The surface this binder covers is a stretch of helices on bacterial hemerythrin, where nonpolar and aromatic side chains lie among charged ones. The binder is a helical miniprotein of 75 residues. All structures and binding effects described here come from computation, not experiment.

Target sequence: MPRQTDTSEKTREADVYEWTERLAVGVETIDSQHRELFAAINRLLREDGGASTGEIPGVIAFLEDYVINHFGMEEVYMRRLSYPGFPFHKGEHVSFVSDFYDLRDEFDANGATPEIADRMGRFIGDWLVNHIGRVDKALGAFLREKGRK

Starting binder: MNREVFKKFYYFLYKFFRKFKRSSSDDKERAIDEAIREMRKKFREIRDELDDDEYEQLKDIMDTIIEQMKEMFRR

Co-folded model of the target and the binder:
Amino acid sequence: MPRQTDTSEKTREADVYEWTERLAVGVETIDSQHRELFAAINRLLREDGGASTGEIPGVIAFLEDYVINHFGMEEVYMRRLSYPGFPFHKGEHVSFVSDFYDLRDEFDANGATPEIADRMGRFIGDWLVNHIGRVDKALGAFLREKGRK
Amino acid sequence: MNREVFKKFYYFLYKFFRKFKRSSSDDKERAIDEAIREMRKKFREIRDELDDDEYEQLKDIMDTIIEQMKEMFRR
Repeated sequence: MPRQTDTSEKTREADVYEWTERLAVGVETIDSQHRELFAAINRLLREDGGASTGEIPGVIAFLEDYVINHFGMEEVYMRRLSYPGFPFHKGEHVSFVSDFYDLRDEFDANGATPEIADRMGRFIGDWLVNHIGRVDKALGAFLREKGRK
Repeated sequence: MNREVFKKFYYFLYKFFRKFKRSSSDDKERAIDEAIREMRKKFREIRDELDDDEYEQLKDIMDTIIEQMKEMFRR
């Protein structure tokens, strides 16, 4: 008789940032990387107290490296195909990384707390949803016209 | 292959940019040309430690940061 209350599962089972087809830009390499980013963001938001303290630094390091590589991949497409929106799109990436490092410095100064992990995950997740909807979809349409027609 | 030089310079560029963003308007006007020269100098110093893809990625970042710094100065 499973009358045991599982107090942690209900608050952690709802992913805050779920990749859906609504977010698809239509280029599989980009969409695959977006899905992996959301998975990592949600892992950061689902981390618990003691165990999450031990895992938080690794997830943040993974996110940093993955974001750097993801932006690099998009920018290779934009540079090689002379995408007209490249200066604006790259500027959005630079601004994000600058803000990300402000949070990373706070994390380095205060340690791996659930509060800072929550702020980082929400910062990255909110930014990514908005970035995809406004600029990555335009890039996706351009790439499809140039290579996926 | 270890990307330590790439990551160190990547972080340096943003640390430099963030310091510039936090400085006063007077300090920005006085410092912008020196900041650009310093970034370009340090980038040249590590060129031989980068492969071509790393070089292009860091150069694009550096050039974008320089443009954003100039845009802040115009405001």

In the binder's first helix, Phe6, Tyr10, Tyr11 and Tyr14 cover the target's Ile68, Val94, Val97 and Tyr101, flanked by the positive Lys7 and Arg18. From the third helix, Asp60, Ile61 and Thr64 meet the target around Arg79 and Lys90. Each candidate makes replacements in the baseline, the best binder so far, and is compared with it.

What happens on changing tyrosine 14 to phenylalanine, glutamine 57 to phenylalanine and isoleucine 65 to valine? Predicted binding is weaker. Phe14 keeps the tyrosine's contacts, Phe57 settles against the target's Gly72 and Glu75, and Val65 remains peripheral. The binder's Thr64 even gains a hydrogen bond to the target's Lys90, so the contacts do not explain the loss.

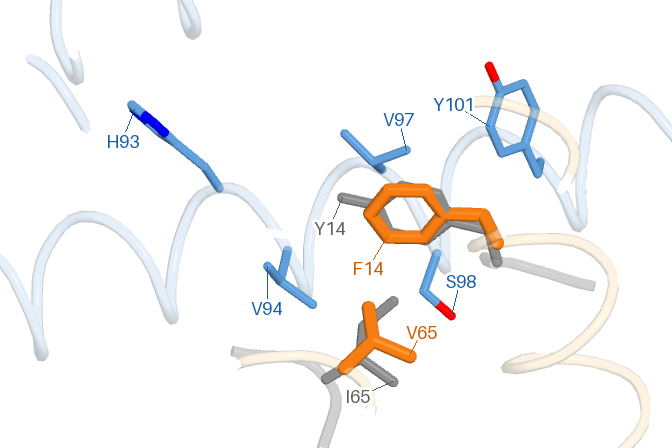
Tyrosine 14 to phenylalanine and isoleucine 65 to valine near the target's Val94, Val97 and Tyr101, with old side chains gray, new ones orange and target residues blue. In every panel, a dashed line is a polar contact in that particular model; only those that persist from model to model count as bonds in the text.

How does the binder fare with tyrosine 10 to tryptophan, arginine 18 to histidine and lysine 21 to histidine? There is a large predicted loss, and no reliable bound structure emerges. Arg18 forms salt bridges with the target's Asp102 and Asp105, which a shorter, mostly uncharged histidine probably cannot sustain, though the other replacements may also contribute.

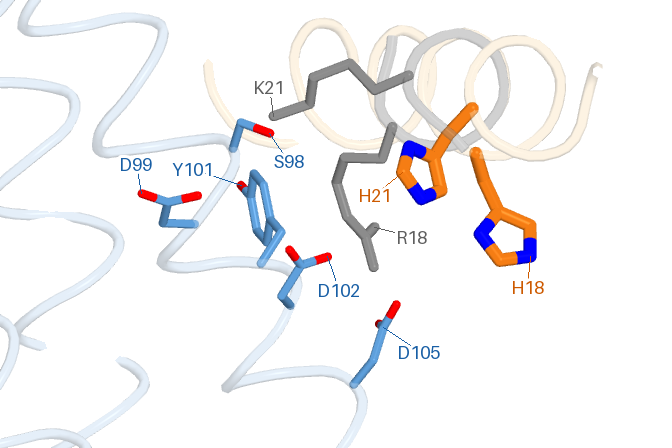
Arginine 18 and lysine 21 to histidine, laid onto the baseline pose near the target's Ser98, Asp102 and Asp105.

What about lysine 7 to histidine with arginine 18 to histidine? Computed binding goes down sharply. The binder's salt bridge to the target's Asp65 becomes a hydrogen bond from His7. His18 only grazes Asp102, giving up the arginine's salt bridges and its packing against Ser98 and Tyr101. These acidic sites seem to favor long, positive partners, though the two effects cannot be separated.

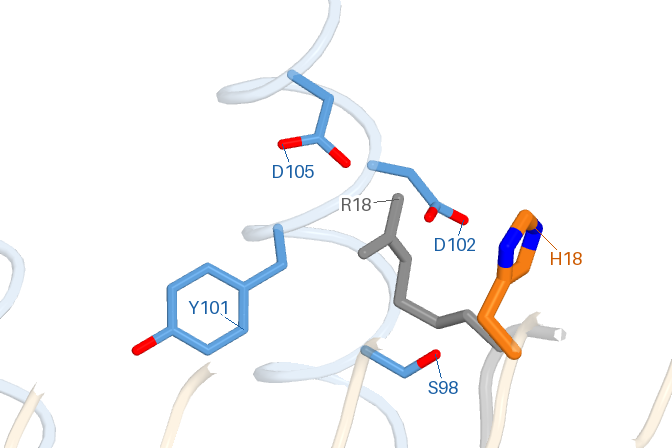
Arginine 18 to histidine beside the target's Tyr101, Asp102 and Asp105.

What follows from tyrosine 14 to phenylalanine and arginine 18 to glutamate? Predicted binding is greatly reduced, and the binder's placement becomes uncertain. In the baseline arrangement, Glu18 would bring negative charge up to the target's Asp102 and Asp105, making repulsion a plausible cause.

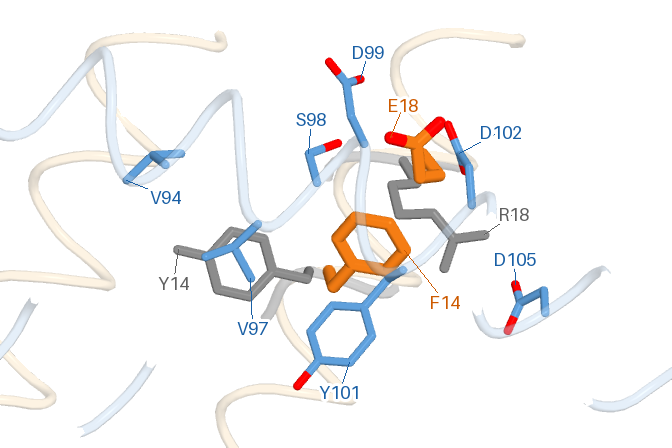
Tyrosine 14 to phenylalanine and arginine 18 to glutamate, superimposed on the baseline pose by the target's Tyr101, Asp102 and Asp105.

What is the effect of glutamate 56 to aspartate, glutamine 57 to methionine and glutamine 68 to phenylalanine? The combination is predicted to be strongly deleterious, with no dependable model of the complex. All three original binder residues make only glancing contact with the target, so the cause is unclear.

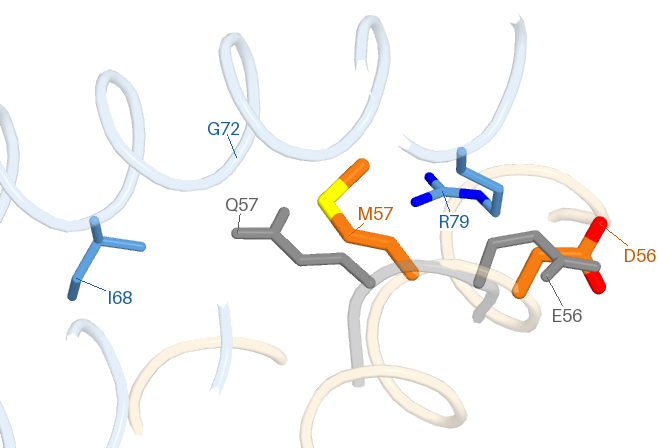
Glutamate 56 to aspartate and glutamine 57 to methionine, laid onto the baseline pose near the target's Ile68, Gly72 and Arg79.

How does tyrosine 10 to methionine do alone? Predicted binding is essentially unchanged, and the baseline stays. Tyr10 lies against the target's Ile68, Val97 and Tyr101, while Met10 retains only Ile68. A flexible nonpolar side chain apparently suffices here.

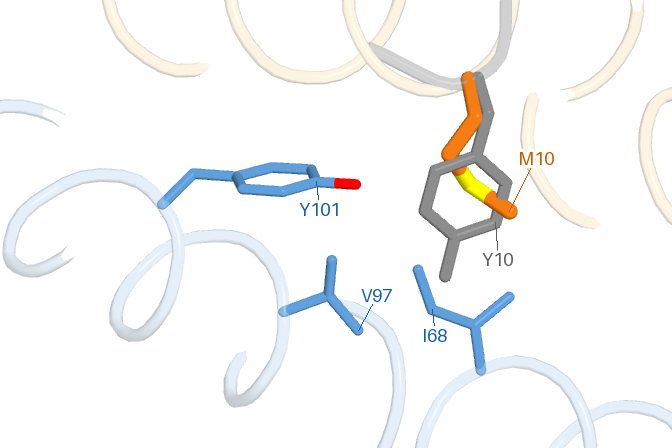
Tyrosine 10 to methionine beside the target's Ile68, Val97 and Tyr101.

And tyrosine 14 to isoleucine? Computed binding goes down. Ile14 still meets the target's Val97 and Tyr101 but lets go of Val94 and Ser98, and the binder's Phe6 loses its contact with Ile68. A short, branched side chain seems to span this patch less well than a flat ring.

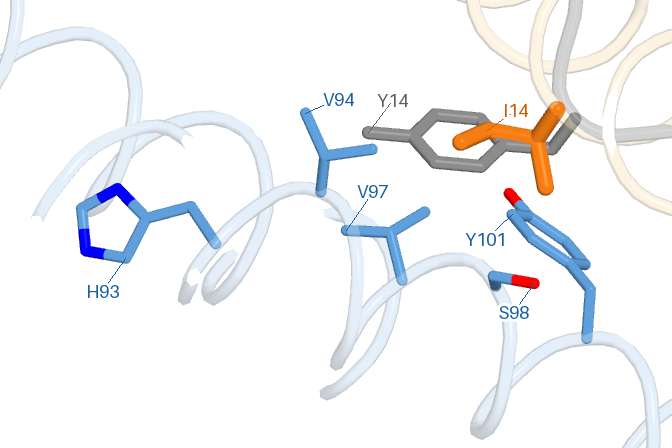
Tyrosine 14 to isoleucine among the target's Val94, Val97, Ser98 and Tyr101.

What comes of tyrosine 10 to lysine with glutamine 57 to isoleucine? Predicted binding is much weaker, and the complex cannot be modelled with confidence. Lys10 would put a charge against the target's nonpolar Ile68 and Val97, a likely penalty, although Ile57 may share the responsibility.

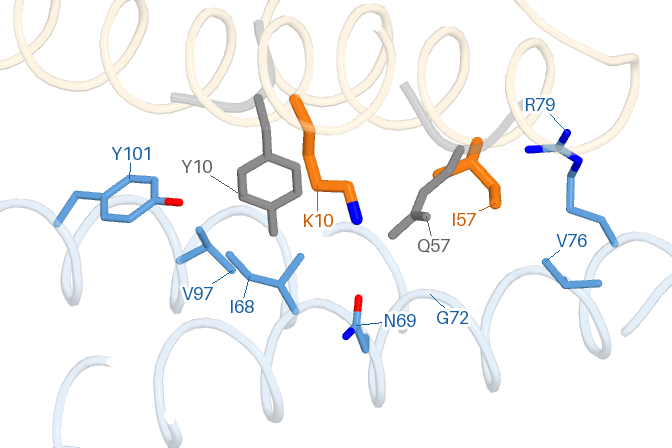
Tyrosine 10 to lysine and glutamine 57 to isoleucine, shown with the target's Ile68, Gly72, Val97 and Tyr101.

What if the replacements are tyrosine 10 to lysine, tyrosine 11 to phenylalanine and tyrosine 14 to asparagine? The result is a large predicted loss, with no trustworthy binding geometry. Two rings covering the target's Val97 and Tyr101 give way to polar side chains, which probably removes much of the hydrophobic contact.

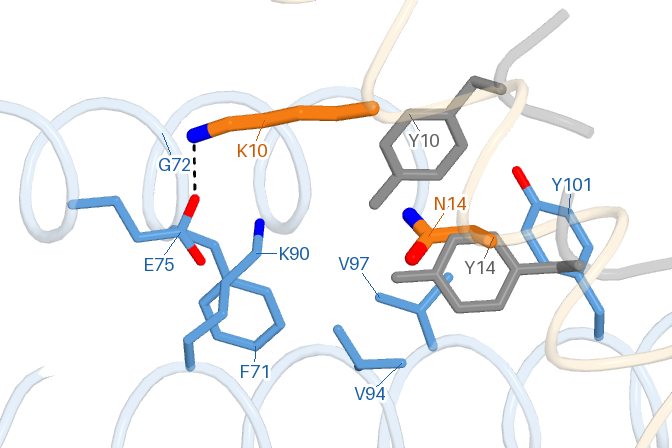
Tyrosine 10 to lysine and tyrosine 14 to asparagine, shown with the target's Val94, Val97 and Tyr101.

Where do arginine 18 to leucine, glutamate 56 to lysine and aspartate 60 to tyrosine lead? Computed binding falls steeply, and no clear bound position is found. Leu18 cannot form salt bridges with the target's Asp102 and Asp105, nor Tyr60 with its Arg79, and Lys56 would add positive charge near that arginine. Any of these could matter.

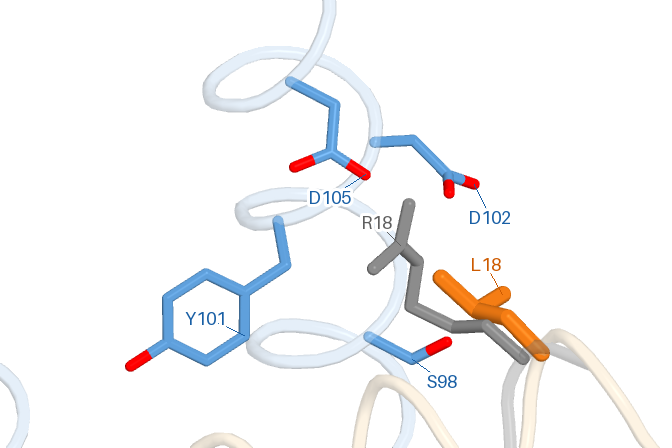
Arginine 18 to leucine, placed on the baseline pose beside the target's Tyr101, Asp102 and Asp105.

How about phenylalanine 6 to isoleucine, glutamine 57 to glutamate and glutamine 68 to tyrosine? This candidate is predicted to be highly deleterious, and its docking is unresolved. It removes a ring that rests on the target's Ile68 and alters two marginal positions, but the contacts single out no cause.

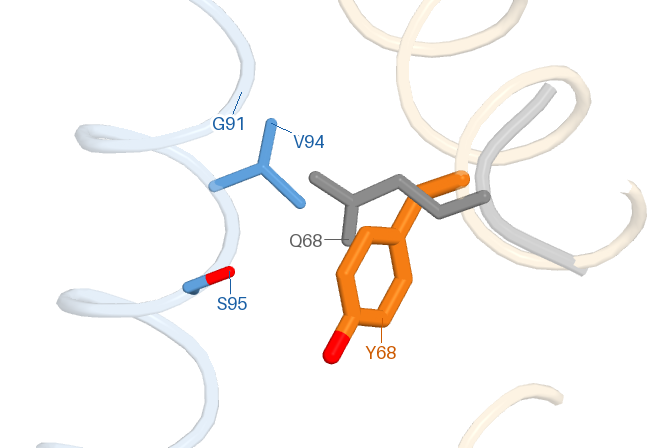
Glutamine 68 to tyrosine, laid onto the baseline pose near the target's Gly91, Val94 and Ser95.

What do lysine 7 to methionine, tyrosine 14 to histidine and phenylalanine 17 to leucine do together? They are predicted to be about neutral and are not kept. Met7 trades the salt bridge with the target's Asp65 for packing against Glu64 and Ile68, while the binder's Arg3 takes over that bridge. His14 covers the same patch as tyrosine and hydrogen bonds to Ser98. Leu17 makes little contact, and the binder's Lys21 and Ile61 lose their partners, so gains and losses may cancel.

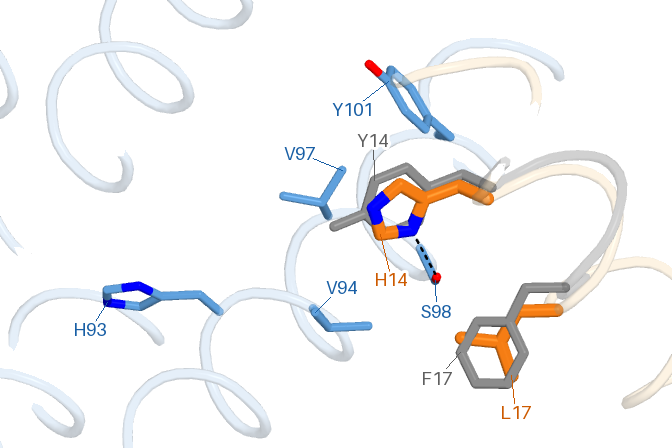
Tyrosine 14 to histidine and phenylalanine 17 to leucine near the target's Val94, Ser98 and Tyr101.

What results from isoleucine 65 to valine with glutamine 68 to leucine? Predicted binding is reduced. Leu68 makes firmer contact with the target's Val94 than glutamine does, while position 65 still only brushes it. The interface offers no evident explanation.

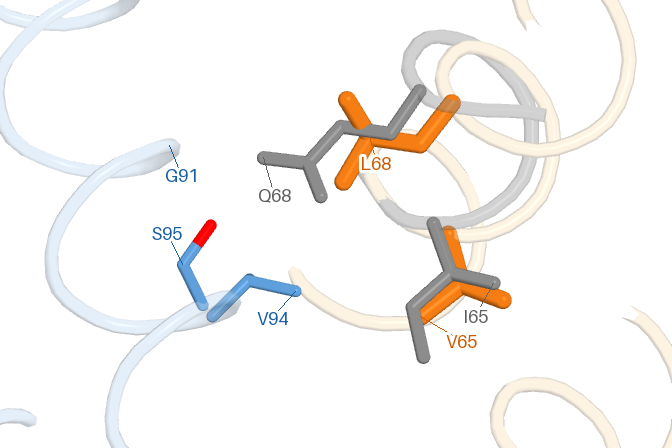
Isoleucine 65 to valine and glutamine 68 to leucine near the target's Gly91, Val94 and Ser95.

How do phenylalanine 17 to glutamine, lysine 21 to phenylalanine and glutamate 56 to tyrosine turn out? Predicted binding is far weaker. Gln17 exchanges packing on the target's Ser98 for a hydrogen bond, while Phe21 loses the lysine's hydrogen bond to that serine and finds no lasting partner. On the third helix, Tyr56 comes to rest against the target's Arg79.

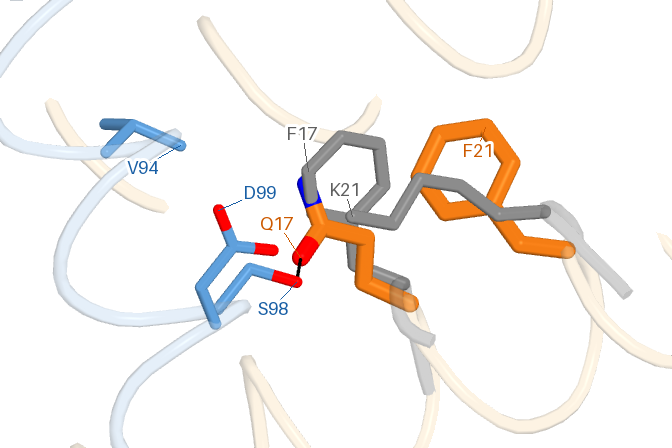
Phenylalanine 17 to glutamine and lysine 21 to phenylalanine near the target's Val94, Ser98 and Asp99.

What does glutamate 56 to tyrosine do by itself? It brings a predicted gain and becomes the baseline. Glu56 scarcely reaches the target's Arg79, whereas Tyr56 lies against it, and the binder's Gln57 now packs against Gly72. Aromatic rings pair well with arginine's flat, charged end, which may explain the benefit. This also suggests that the previous loss arises at position 17, 21 or both.

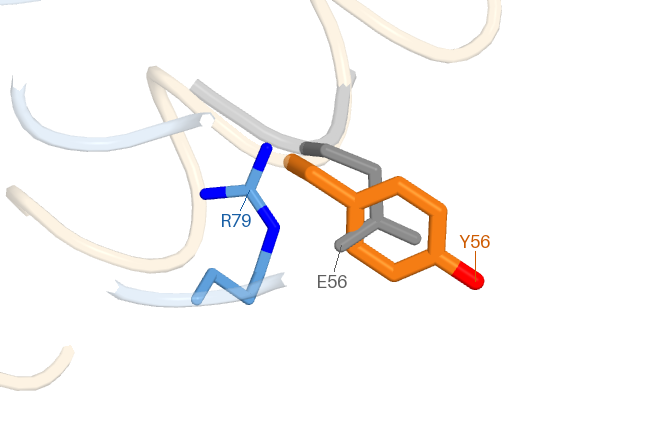
Glutamate 56 to tyrosine beside the target's Arg79.

What happens with tyrosine 11 to glutamate and phenylalanine 17 to tyrosine? Computed binding goes up, and both replacements are carried forward. In place of a ring against the target's Tyr101, Glu11 forms a salt bridge with Arg104, despite sitting near the like-charged Glu64. The binder's Lys7 now pairs with Glu64, perhaps easing that repulsion, and touches Ile68. Tyr17 keeps phenylalanine's contacts with Val94 and Ser98. The new charge pairs are a plausible explanation, but neither replacement is tested alone.

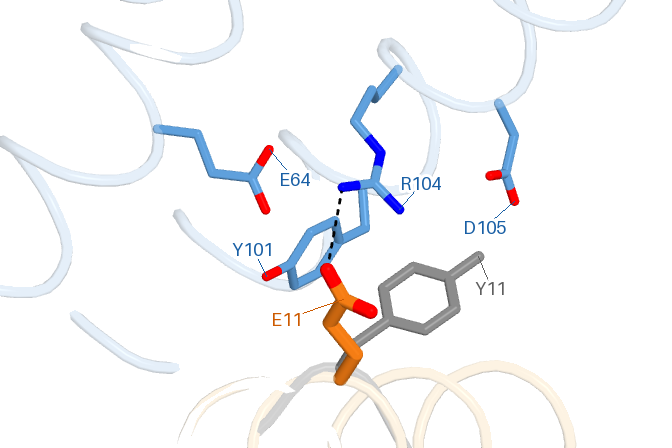
Tyrosine 11 to glutamate among the target's Glu64, Tyr101, Arg104 and Asp105.

What about tyrosine 14 to phenylalanine with glutamine 57 to asparagine? The pair gives a predicted loss. Phe14 preserves the ring's contacts, but the shorter Asn57 gives up the hydrogen bond that Gln57 now makes to the backbone of the target's Ile68, along with its packing on Gly72. The binder's Lys7 also loses Glu64 and Ile68. Reduced reach at position 57 may be responsible.

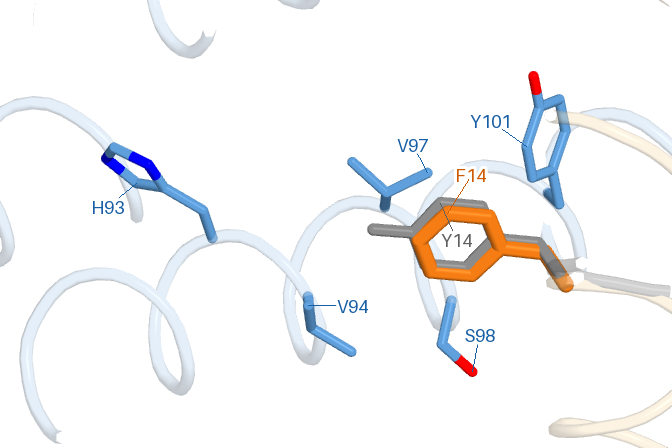
Tyrosine 14 to phenylalanine against the target's Val94, Val97, Ser98 and Tyr101.

How do tyrosine 10 to phenylalanine, tyrosine 14 to phenylalanine and isoleucine 61 to threonine fare? Predicted binding is improved, and all three enter the baseline. Both rings keep their contacts on the largely nonpolar patch, suggesting that the hydroxyls are dispensable. Thr61 hydrogen bonds to the target's Lys90, where isoleucine only packs. The gain belongs to the set, and comes even though the binder's Lys7 loses Glu64 and Ile68 here too.

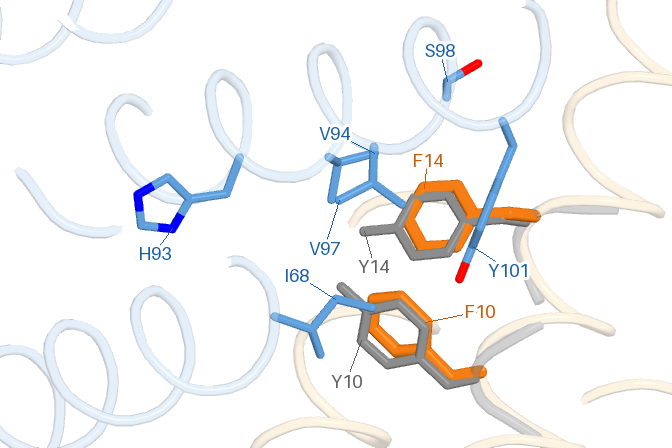
Tyrosines 10 and 14 to phenylalanine against the target's Ile68, Val94, Val97 and Tyr101.

What is the outcome of aspartate 53 to methionine, threonine 64 to serine and glutamine 68 to asparagine? Computed binding stays about level, so the baseline stands. Met53 swaps a salt bridge with the target's Arg80 for packing against Val76. The smaller Ser64 loosens contact with Lys90 and Val94, and Asn68 remains marginal. The new nonpolar contact may offset what is lost.

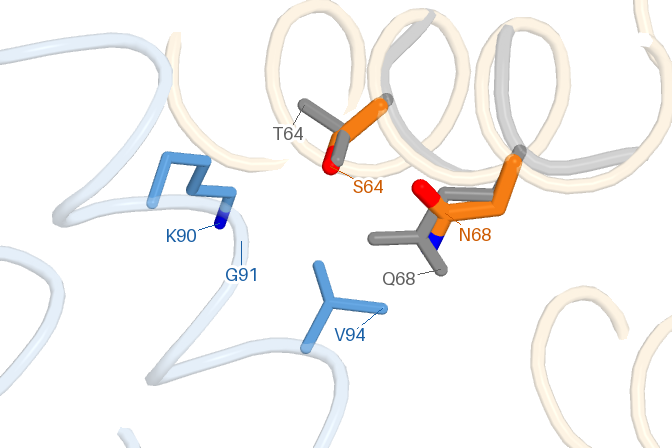
Threonine 64 to serine and glutamine 68 to asparagine near the target's Lys90, Gly91 and Val94.

The best design overall carries Phe10, Glu11, Phe14, Tyr17, Tyr56 and Thr61. Its interface is modelled with confidence, and its predicted binding is far stronger than that of the starting binder.

Final binder: MNREVFKKFFEFLFKFYRKFKRSSSDDKERAIDEAIREMRKKFREIRDELDDDEYYQLKDTMDTIIEQMKEMFRR

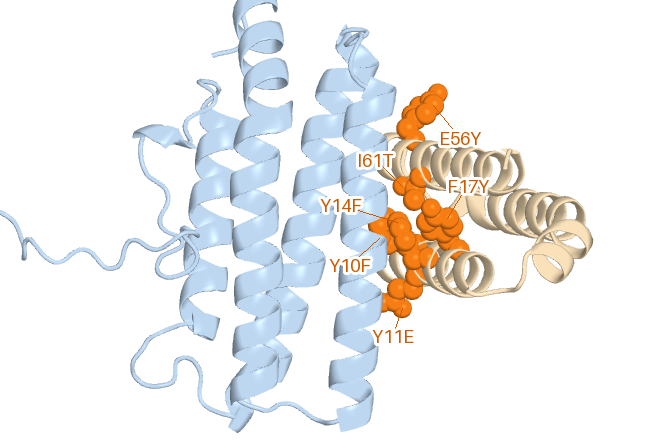
The whole final complex, with the target pale blue, the binder pale orange and side chains that differ from the start as orange spheres.

The predictions favor a nonpolar center over the target's Ile68, Val94, Val97 and Tyr101. The best design supplies rings at binder positions 6, 10, 14 and 17. Methionine is tolerated at 10, while 14 appears to need a ring's breadth.

Around this center, they favor matched charges: the binder's Arg18 for the target's Asp102 and Asp105, Glu11 for Arg104, Asp60 for Arg79, and a positive residue such as Lys7 for Asp65. Tyrosine at 56, against Arg79, is the one replacement predicted to be beneficial on its own. The binder's Lys21, Gln57 and Thr61 add hydrogen bonds to the target's Ser98, Ile68 backbone and Lys90.

The computed results argue against lysine at 10, isoleucine at 14, and replacing Arg18 or Gln57, although all but the isoleucine are tested only alongside other replacements. Extra nonpolar contact at the rim does not reliably improve predicted binding.